Target: WGR domain-containing protein from Luteibacter sp., MDGPTGPELEQHQVSHVIHRRWETEARYYETIVMTDLFGDRVLVTRWGGKFSRLGGSRTTAVGEKNVNEGLKRVEAERRRNGYSEV
Starting binder, a minibinder: SEEEEISESAIRIILKILAVRFIRKIKRQPFSKDEIIRLLRKLVKYLPRLAKNVDSEDAKDIIKEILEIVYERLKQ

Backbone model:
Amino acid sequence: MDGPTGPELEQHQVSHVIHRRWETEARYYETIVMTDLFGDRVLVTRWGGKFSRLGGSRTTAVGEKNVNEGLKRVEAERRRNGYSEV
Amino acid sequence: SEEEEISESAIRIILKILAVRFIRKIKRQPFSKDEIIRLLRKLVKYLPRLAKNVDSEDAKDIIKEILEIVYERLKQ
């Protein structure tokens, strides 16, 4: 018995990342969909000022269908609030 | 653009997400020591990419938090 010496990196843990970001002149809002080390699919939302450390974040476990709905909702909200996707 | 799918900014965010999820689940679920070590080894494989792209105090704090919780669990 031995320790594995080959790559242990699971491609799905860093691949299939969806990173979307919206900005105004001074603010940002971004989402990341990714798979964590436990295999859970998560949607992470971060927001704040581009020139300060003020802001917040939120993480939600999601299924594949909920991801699409969540991203569509964020996109609509950001566009309505004057953000442009970068 | 010529940017790869994983930018410096994205790598920092991804590591934060991995760390927060790792810490939360380790605190809430009874993972075995072997499982914790295996998960930590996966996380450590991202550190060279993080060090290349991130010298910030945030990345160092995240790594420190991961190591502290793992140490506490493996000590038991």

Structures and binding changes here are all computed: they are what a model predicts, and nobody has observed them in an experiment.

## Variant 1: I23V + F31L

Two swaps on the binder. I23 sits in helix 1 and has no steady contact with the target. F31, in the loop after that helix, rests its ring against the target's F38. Both new residues are hydrophobic but smaller.

Next to the template, the I23V + F31L variant is predicted to bind the target worse. The model offers no pose reliable enough to show where V23 and L31 settle. Losing the aromatic ring beside F38 is a plausible reason, but the swaps come together, so neither can be blamed alone. The starting design stays the template.

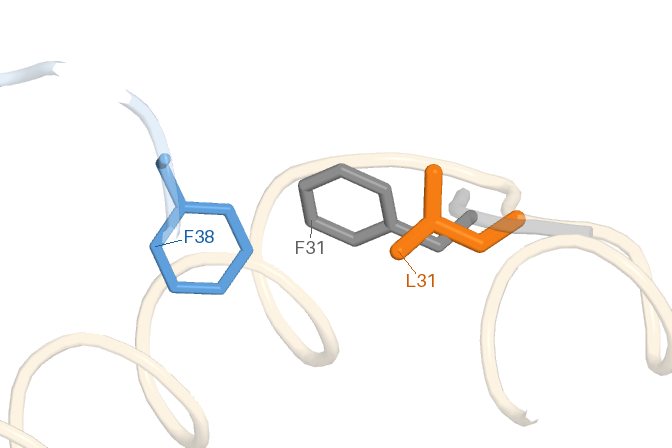
F31L laid onto the earlier design's pose, with the old side chain in gray, the new one in orange and the target's F38 in blue. Throughout, dashed lines are the polar contacts of just the one model drawn; the description keeps to bonds found in a majority of the models.

## Variant 2: Y46R + D58I

Y46, in the binder's helix 2, lies against L9 and L37 of the target. D58, in helix 3, has no steady target contact. One swap trades an aromatic residue for a charged one, and the other trades an acid for a hydrophobic residue.

Y46R + D58I may render the binder, relative to the template, less potent at binding the target. No dependable pose shows the new contacts. Arginine's charge is probably a poorer match than tyrosine's ring for two leucines, though D58I could also contribute. The template is unchanged.

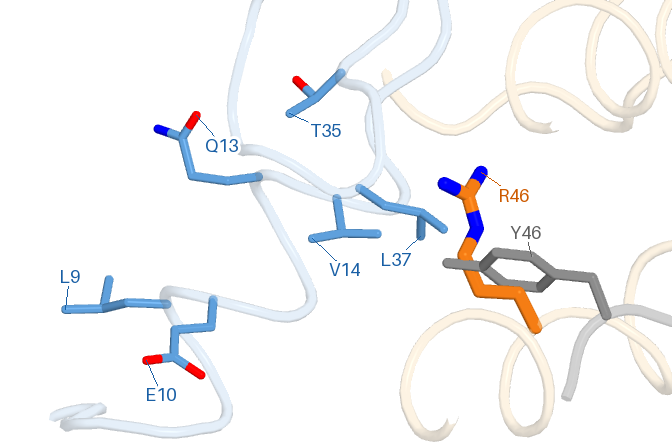
Y46R, shown with target residues including L9, V14 and L37.

## Variant 3: F22I

F22 is in helix 1 of the binder, where its ring covers L37 and F38 in a loop of the target. Isoleucine is also hydrophobic, but smaller and not aromatic.

F22I likely disfavors complex formation, by the model's estimate. The new side chain's position can't be read with any confidence. The likely reason is that isoleucine offers less surface than phenylalanine to L37 and F38. F22 remains in the template.

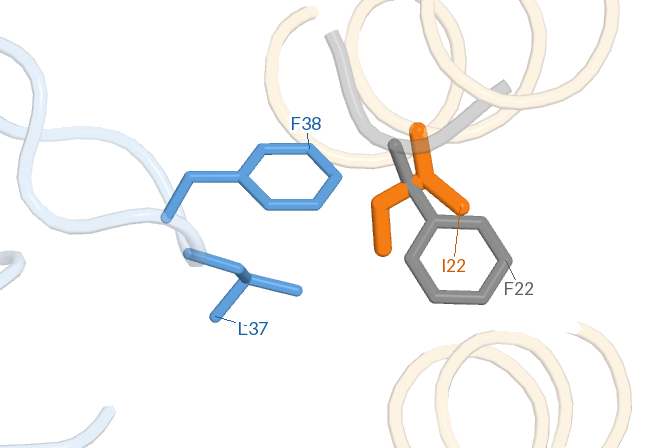
F22I beside the target's L37 and F38.

## Variant 4: L18K

L18 sits mid-helix 1 on the binder and touches M34, D36 and L37 of the target, a mix of hydrophobic and acidic neighbors. The swap brings in a long side chain with a positive charge at its end.

The L18K variant is predicted to show far stronger binding than the template. K18 still lies along M34 and L37, while the binder shifts its pose as a whole. I14 now also reaches I32, and I26 reaches F38; in exchange L43 lets go of L37 and Y46 of L9. Lysine probably suits this spot because its carbon chain can stay by the hydrophobic residues while its charge sits in a partly polar, acidic setting. With the pose moving too, that is only part of the story. L18K becomes the new template.

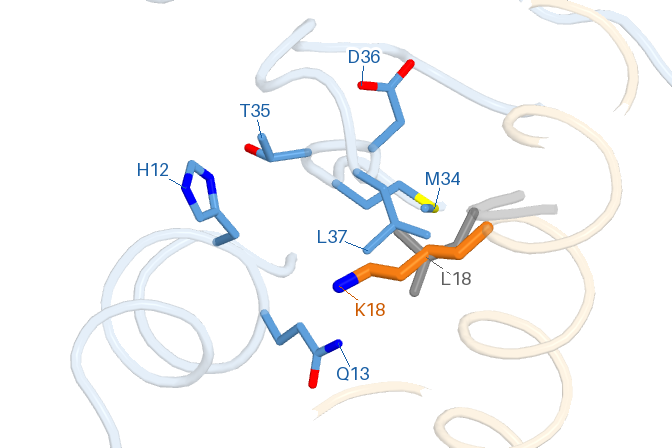
L18K, with target residues including Q13, M34, D36 and L37.

## Variant 5: V54H

V54 lies in a loop of the binder and has no steady contact with the target. Histidine is larger and more polar.

In terms of binding the target, V54H presumably makes the binder far inferior to the template. H54 doesn't touch the target either, yet contacts elsewhere rearrange. K42 loses its side-chain H-bond to the backbone of L37, and Y46 moves off L37. K18 gains an H-bond to the backbone of T35, while L39 and L43 now meet L37. These trades don't explain so large a predicted drop; an effect within the binder itself is possible but not shown. V54 is kept.

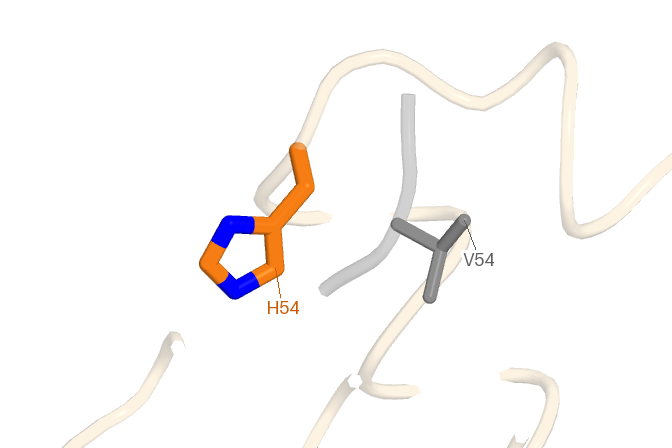
V54H, with the old binder laid onto the new pose and no target residue close enough to be drawn.

## Variant 6: F22W

This swap returns to F22, which still covers the target's L37 and F38. Tryptophan keeps the aromatic character but is bulkier.

Next to the template, the F22W variant is predicted to bind the target far worse. Again the model gives no pose firm enough to place the new side chain. Since tryptophan is aromatic too, its extra size is the likelier problem. The template keeps F22.

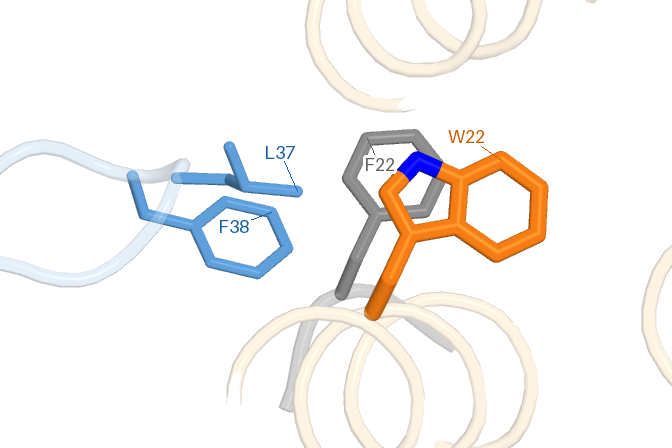
F22W beside the target's L37 and F38.

## Variant 7: I17V + Y46F

Both binder residues sit at the interface. I17, in helix 1, touches M34 and V44 of the target; Y46, in helix 2, touches L37. Valine is one carbon shorter than isoleucine, and phenylalanine is tyrosine without its hydroxyl.

I17V + Y46F may render the binder, relative to the template, more potent at binding the target. V17 keeps M34 and V44, and F46 keeps L37, so the contacts don't explain the gain. One guess is that a ring without a hydroxyl is better suited to lying against a leucine. The pair is never split, so the credit can't be assigned to either swap. Both carry forward into the new template.

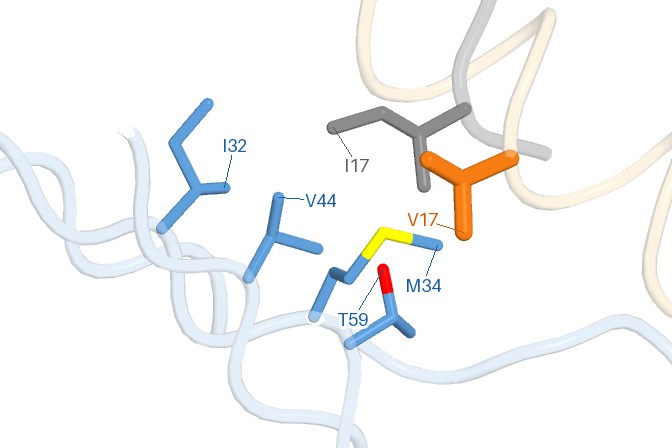
I17V, with the target's I32, M34, V44 and T59.

## Variant 8: I14L

I14 is on the binder's helix 1, against V17, I32 and M34, which all lie in strands of the target. Leucine has the same size and the same hydrophobic character, but it branches at a different point.

I14L likely disfavors complex formation, according to the prediction. L14 still meets V17 and M34 but no longer I32. That lost hydrophobic contact is the simplest explanation, and it suggests that shape counts here as well as greasiness. The template holds on to I14.

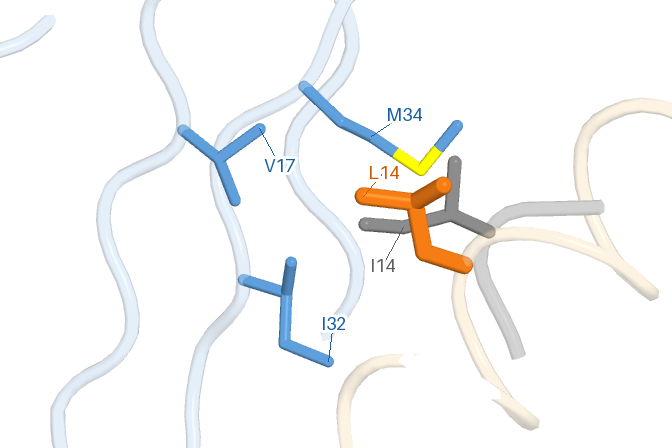
I14L among the target's V17, I32 and M34.

## Variant 9: E3I

E3 is near the start of the binder, in a loop, and touches V14 of the target. The swap replaces an acidic side chain with a hydrophobic one.

The E3I variant is predicted to bind about on par with the template. I3 has no steady contact with the target, so the touch on V14 is lost at little predicted cost. An acid has little to offer a valine, which may be why. E3 stays, as the swap brings no clear gain.

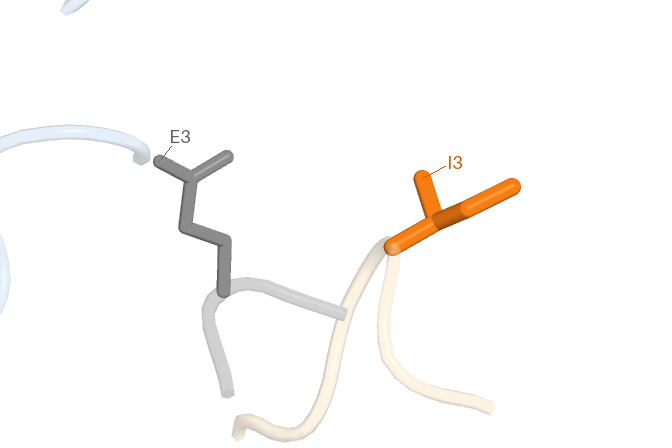
E3I, with the old binder laid onto the new pose and no target residue close enough to be drawn.

## Variant 10: I6F + A10Q

I6, in the binder's first loop, touches V17 of the target. A10, at the start of helix 1, touches H19. Both replacements are larger, and glutamine can also form H-bonds.

In terms of binding the target, I6F + A10Q presumably makes the binder far inferior to the template. Locally nothing is lost: F6 still meets V17, and Q10 touches H19 and gains an H-bond to it. The losses are elsewhere, as I13 leaves I32, I14 leaves V17 and K42 no longer lies against L37. The added bulk may disturb the neighboring contacts, though which swap does so is unknown. Neither is carried forward.

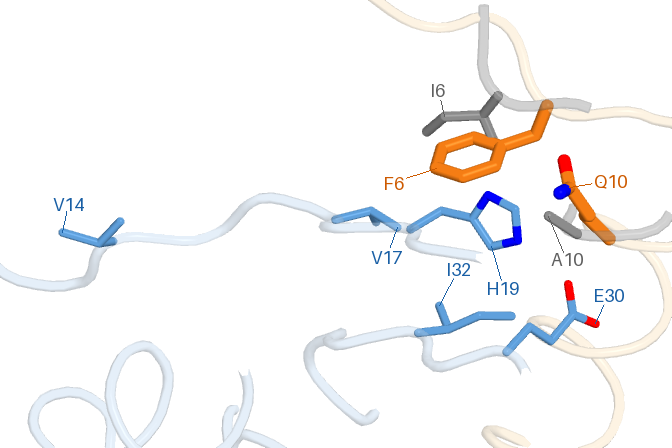
A10Q and I6F, with target residues including V17, H19 and I32.

## Variant 11: E5K + K18L

E5, in the first loop of the binder, has no steady target contact. K18 H-bonds to the target's Q13 and lies against M34 and L37. The variant reverses the charge at position 5 and puts a neutral, hydrophobic residue at 18.

Next to the template, the E5K + K18L variant is predicted to bind the target far worse. K5 makes no steady contact. L18 touches M34 and D36, without the H-bond to Q13 or the contact with L37. Leucine can't form that H-bond and has nothing to offer an acid, which fits the large gain predicted for L18K alone. E5K may still add to the loss. K18 stays in the template.

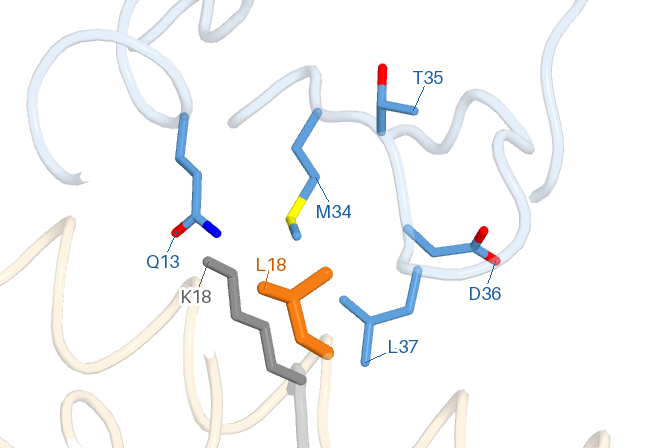
K18L, with target residues including Q13, M34, D36 and L37.

## Variant 12: K42R

K42, in the binder's helix 2, lies against L37, and its side chain H-bonds to that residue's backbone. Arginine is also long and positively charged.

K42R may render the binder, relative to the template, about equally potent at binding the target. R42 keeps both the H-bond and the contact with L37. The two side chains probably do the same job here, so the template continues with K42.

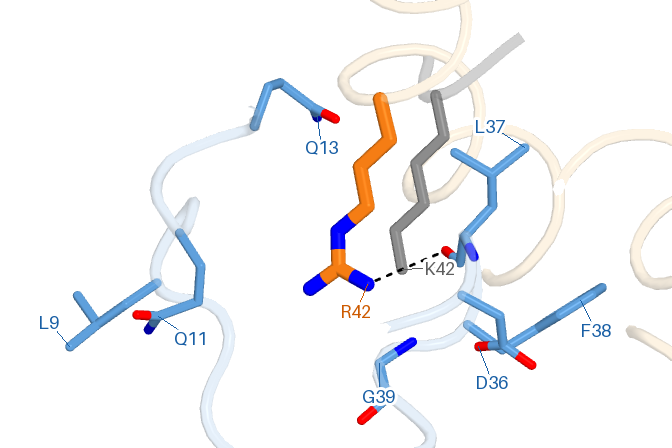
K42R, with target residues including D36, L37 and F38.

## Variant 13: I13F

I13, on helix 1 of the binder, touches the target's I32 and R46. Phenylalanine is larger and aromatic.

I13F likely disfavors complex formation, the model suggests. F13 in fact touches more of the target, adding V44 and S57 to I32 and R46, and S9 gains an H-bond to R46. But I14 comes away from V17, and K18 from L37. The larger ring seems to win local contacts at its neighbors' expense. I13 is retained.

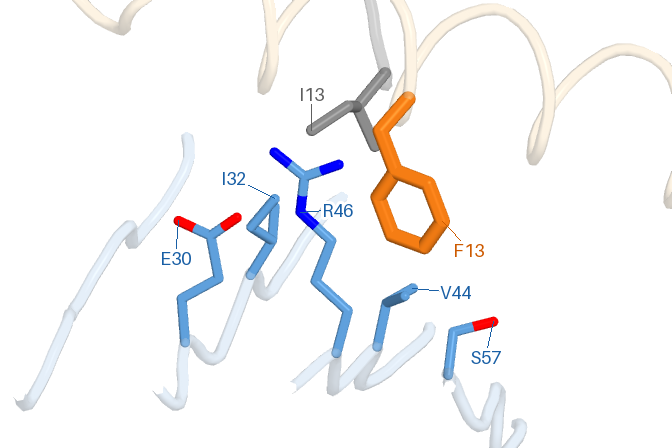
I13F, with target residues including I32, V44, R46 and S57.

## Variant 14: F22Y

F22 is swapped once more, still against L37 and F38 of the target. Tyrosine has nearly the same shape, plus a polar hydroxyl.

The F22Y variant is predicted to show weaker binding than the template. Y22 keeps both L37 and F38, but K42 loses its H-bond to the backbone of L37, and F46 loses its contact with that residue. The hydroxyl is the only chemical difference, so a polar group is probably unwelcome in this hydrophobic spot. The template still has F22.

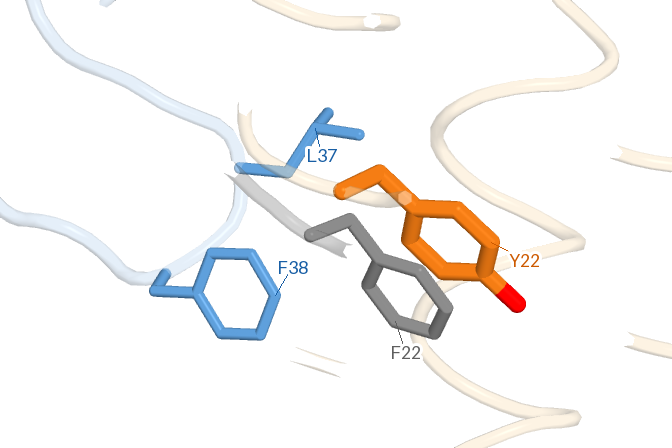
F22Y beside the target's L37 and F38.

## Variant 15: K42V

K42 H-bonds through its side chain to the backbone of the target's L37 and also lies against that residue. Valine is short, uncharged and unable to H-bond through its side chain.

In terms of binding the target, K42V presumably makes the binder far inferior to the template. V42 has no steady contact with the target, and the salt bridge between K25 and D36 is gone too. Valine is probably too short to reach L37 and can't replace the H-bond. K42 stays.

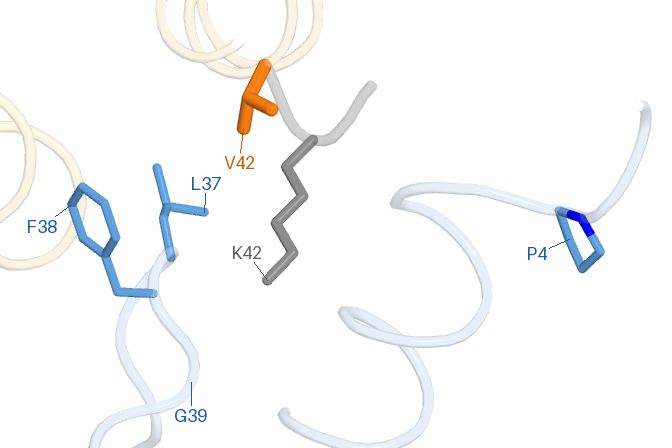
K42V, with the target's P4, L37, F38 and G39.

## Variant 16: R38M

R38 is in helix 2 of the binder, with no steady contact with the target. Methionine is similar in length but uncharged.

Next to the template, the R38M variant is predicted to bind the target about equally well. M38 makes no steady contact either, so there is little at this position for the swap to change. R38 is left in place.

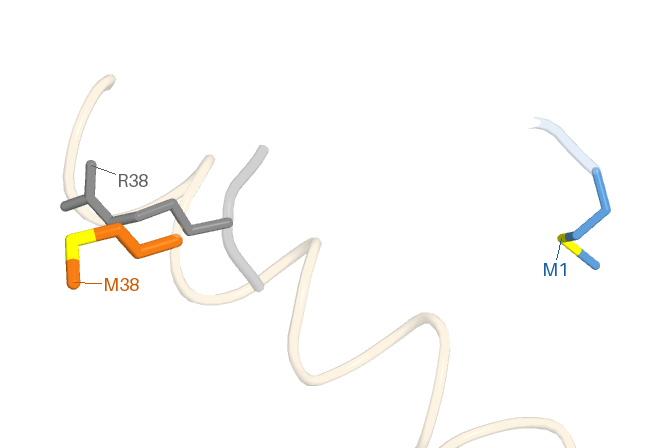
R38M, with the target's M1.

## Variant 17: R38D

The same R38, still without a steady target contact, now becomes aspartate, which reverses its charge.

R38D may render the binder, relative to the template, about equally potent at binding the target. D38 has no steady contact. Even a reversed charge seems to matter little here, presumably because the position lies off the interface. The template is unchanged.

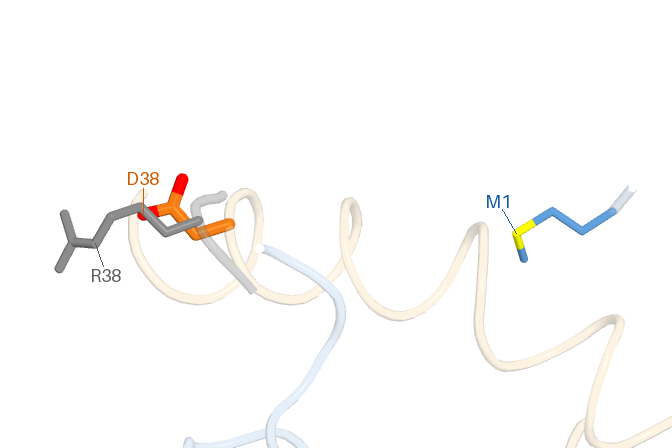
R38D, with the target's M1.

## Final design and what this target wants

The best design overall is the starting binder with L18K + I17V + Y46F, predicted to bind far better than the start.

Final binder: SEEEEISESAIRIILKVKAVRFIRKIKRQPFSKDEIIRLLRKLVKFLPRLAKNVDSEDAKDIIKEILEIVYERLKQ

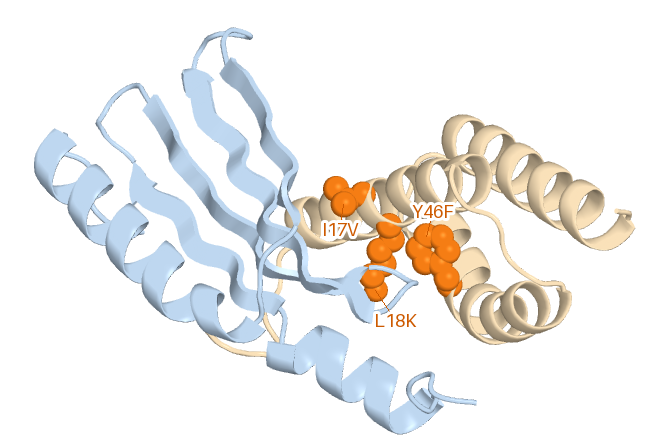
The whole final complex, with the target in pale blue, the binder in pale orange and the side chains that differ from the start as orange spheres.

The predictions favor a binder whose helix 1 carries most of the interface. Facing the target's V17, I32, M34 and V44, it wants compact, branched hydrophobic residues: isoleucine at 13 and 14, and valine or isoleucine at 17. Phenylalanine at 13 and leucine at 14 are both predicted to cost binding.

Position 22 wants phenylalanine against L37 and F38. Isoleucine, tryptophan and tyrosine are all predicted to fare worse there, so neither aromaticity nor hydrophobicity is enough by itself.

Around the acidic D36 and D40, the predictions favor long, positively charged side chains. Lysine at 18 has the strongest support. R21 and K25 form salt bridges with these acids in the final model, but neither is ever swapped. Position 42 wants lysine or arginine to H-bond to the backbone of L37, and valine there is best avoided.

Position 46 seems to want an aromatic residue near L37, and F31 rests on F38, but the evidence for both comes from paired swaps. Positions 3 and 38 look tolerant of the swaps tried. A lack of contact is no guarantee of tolerance, though: V54 never touches the target, yet histidine there is predicted to be very costly.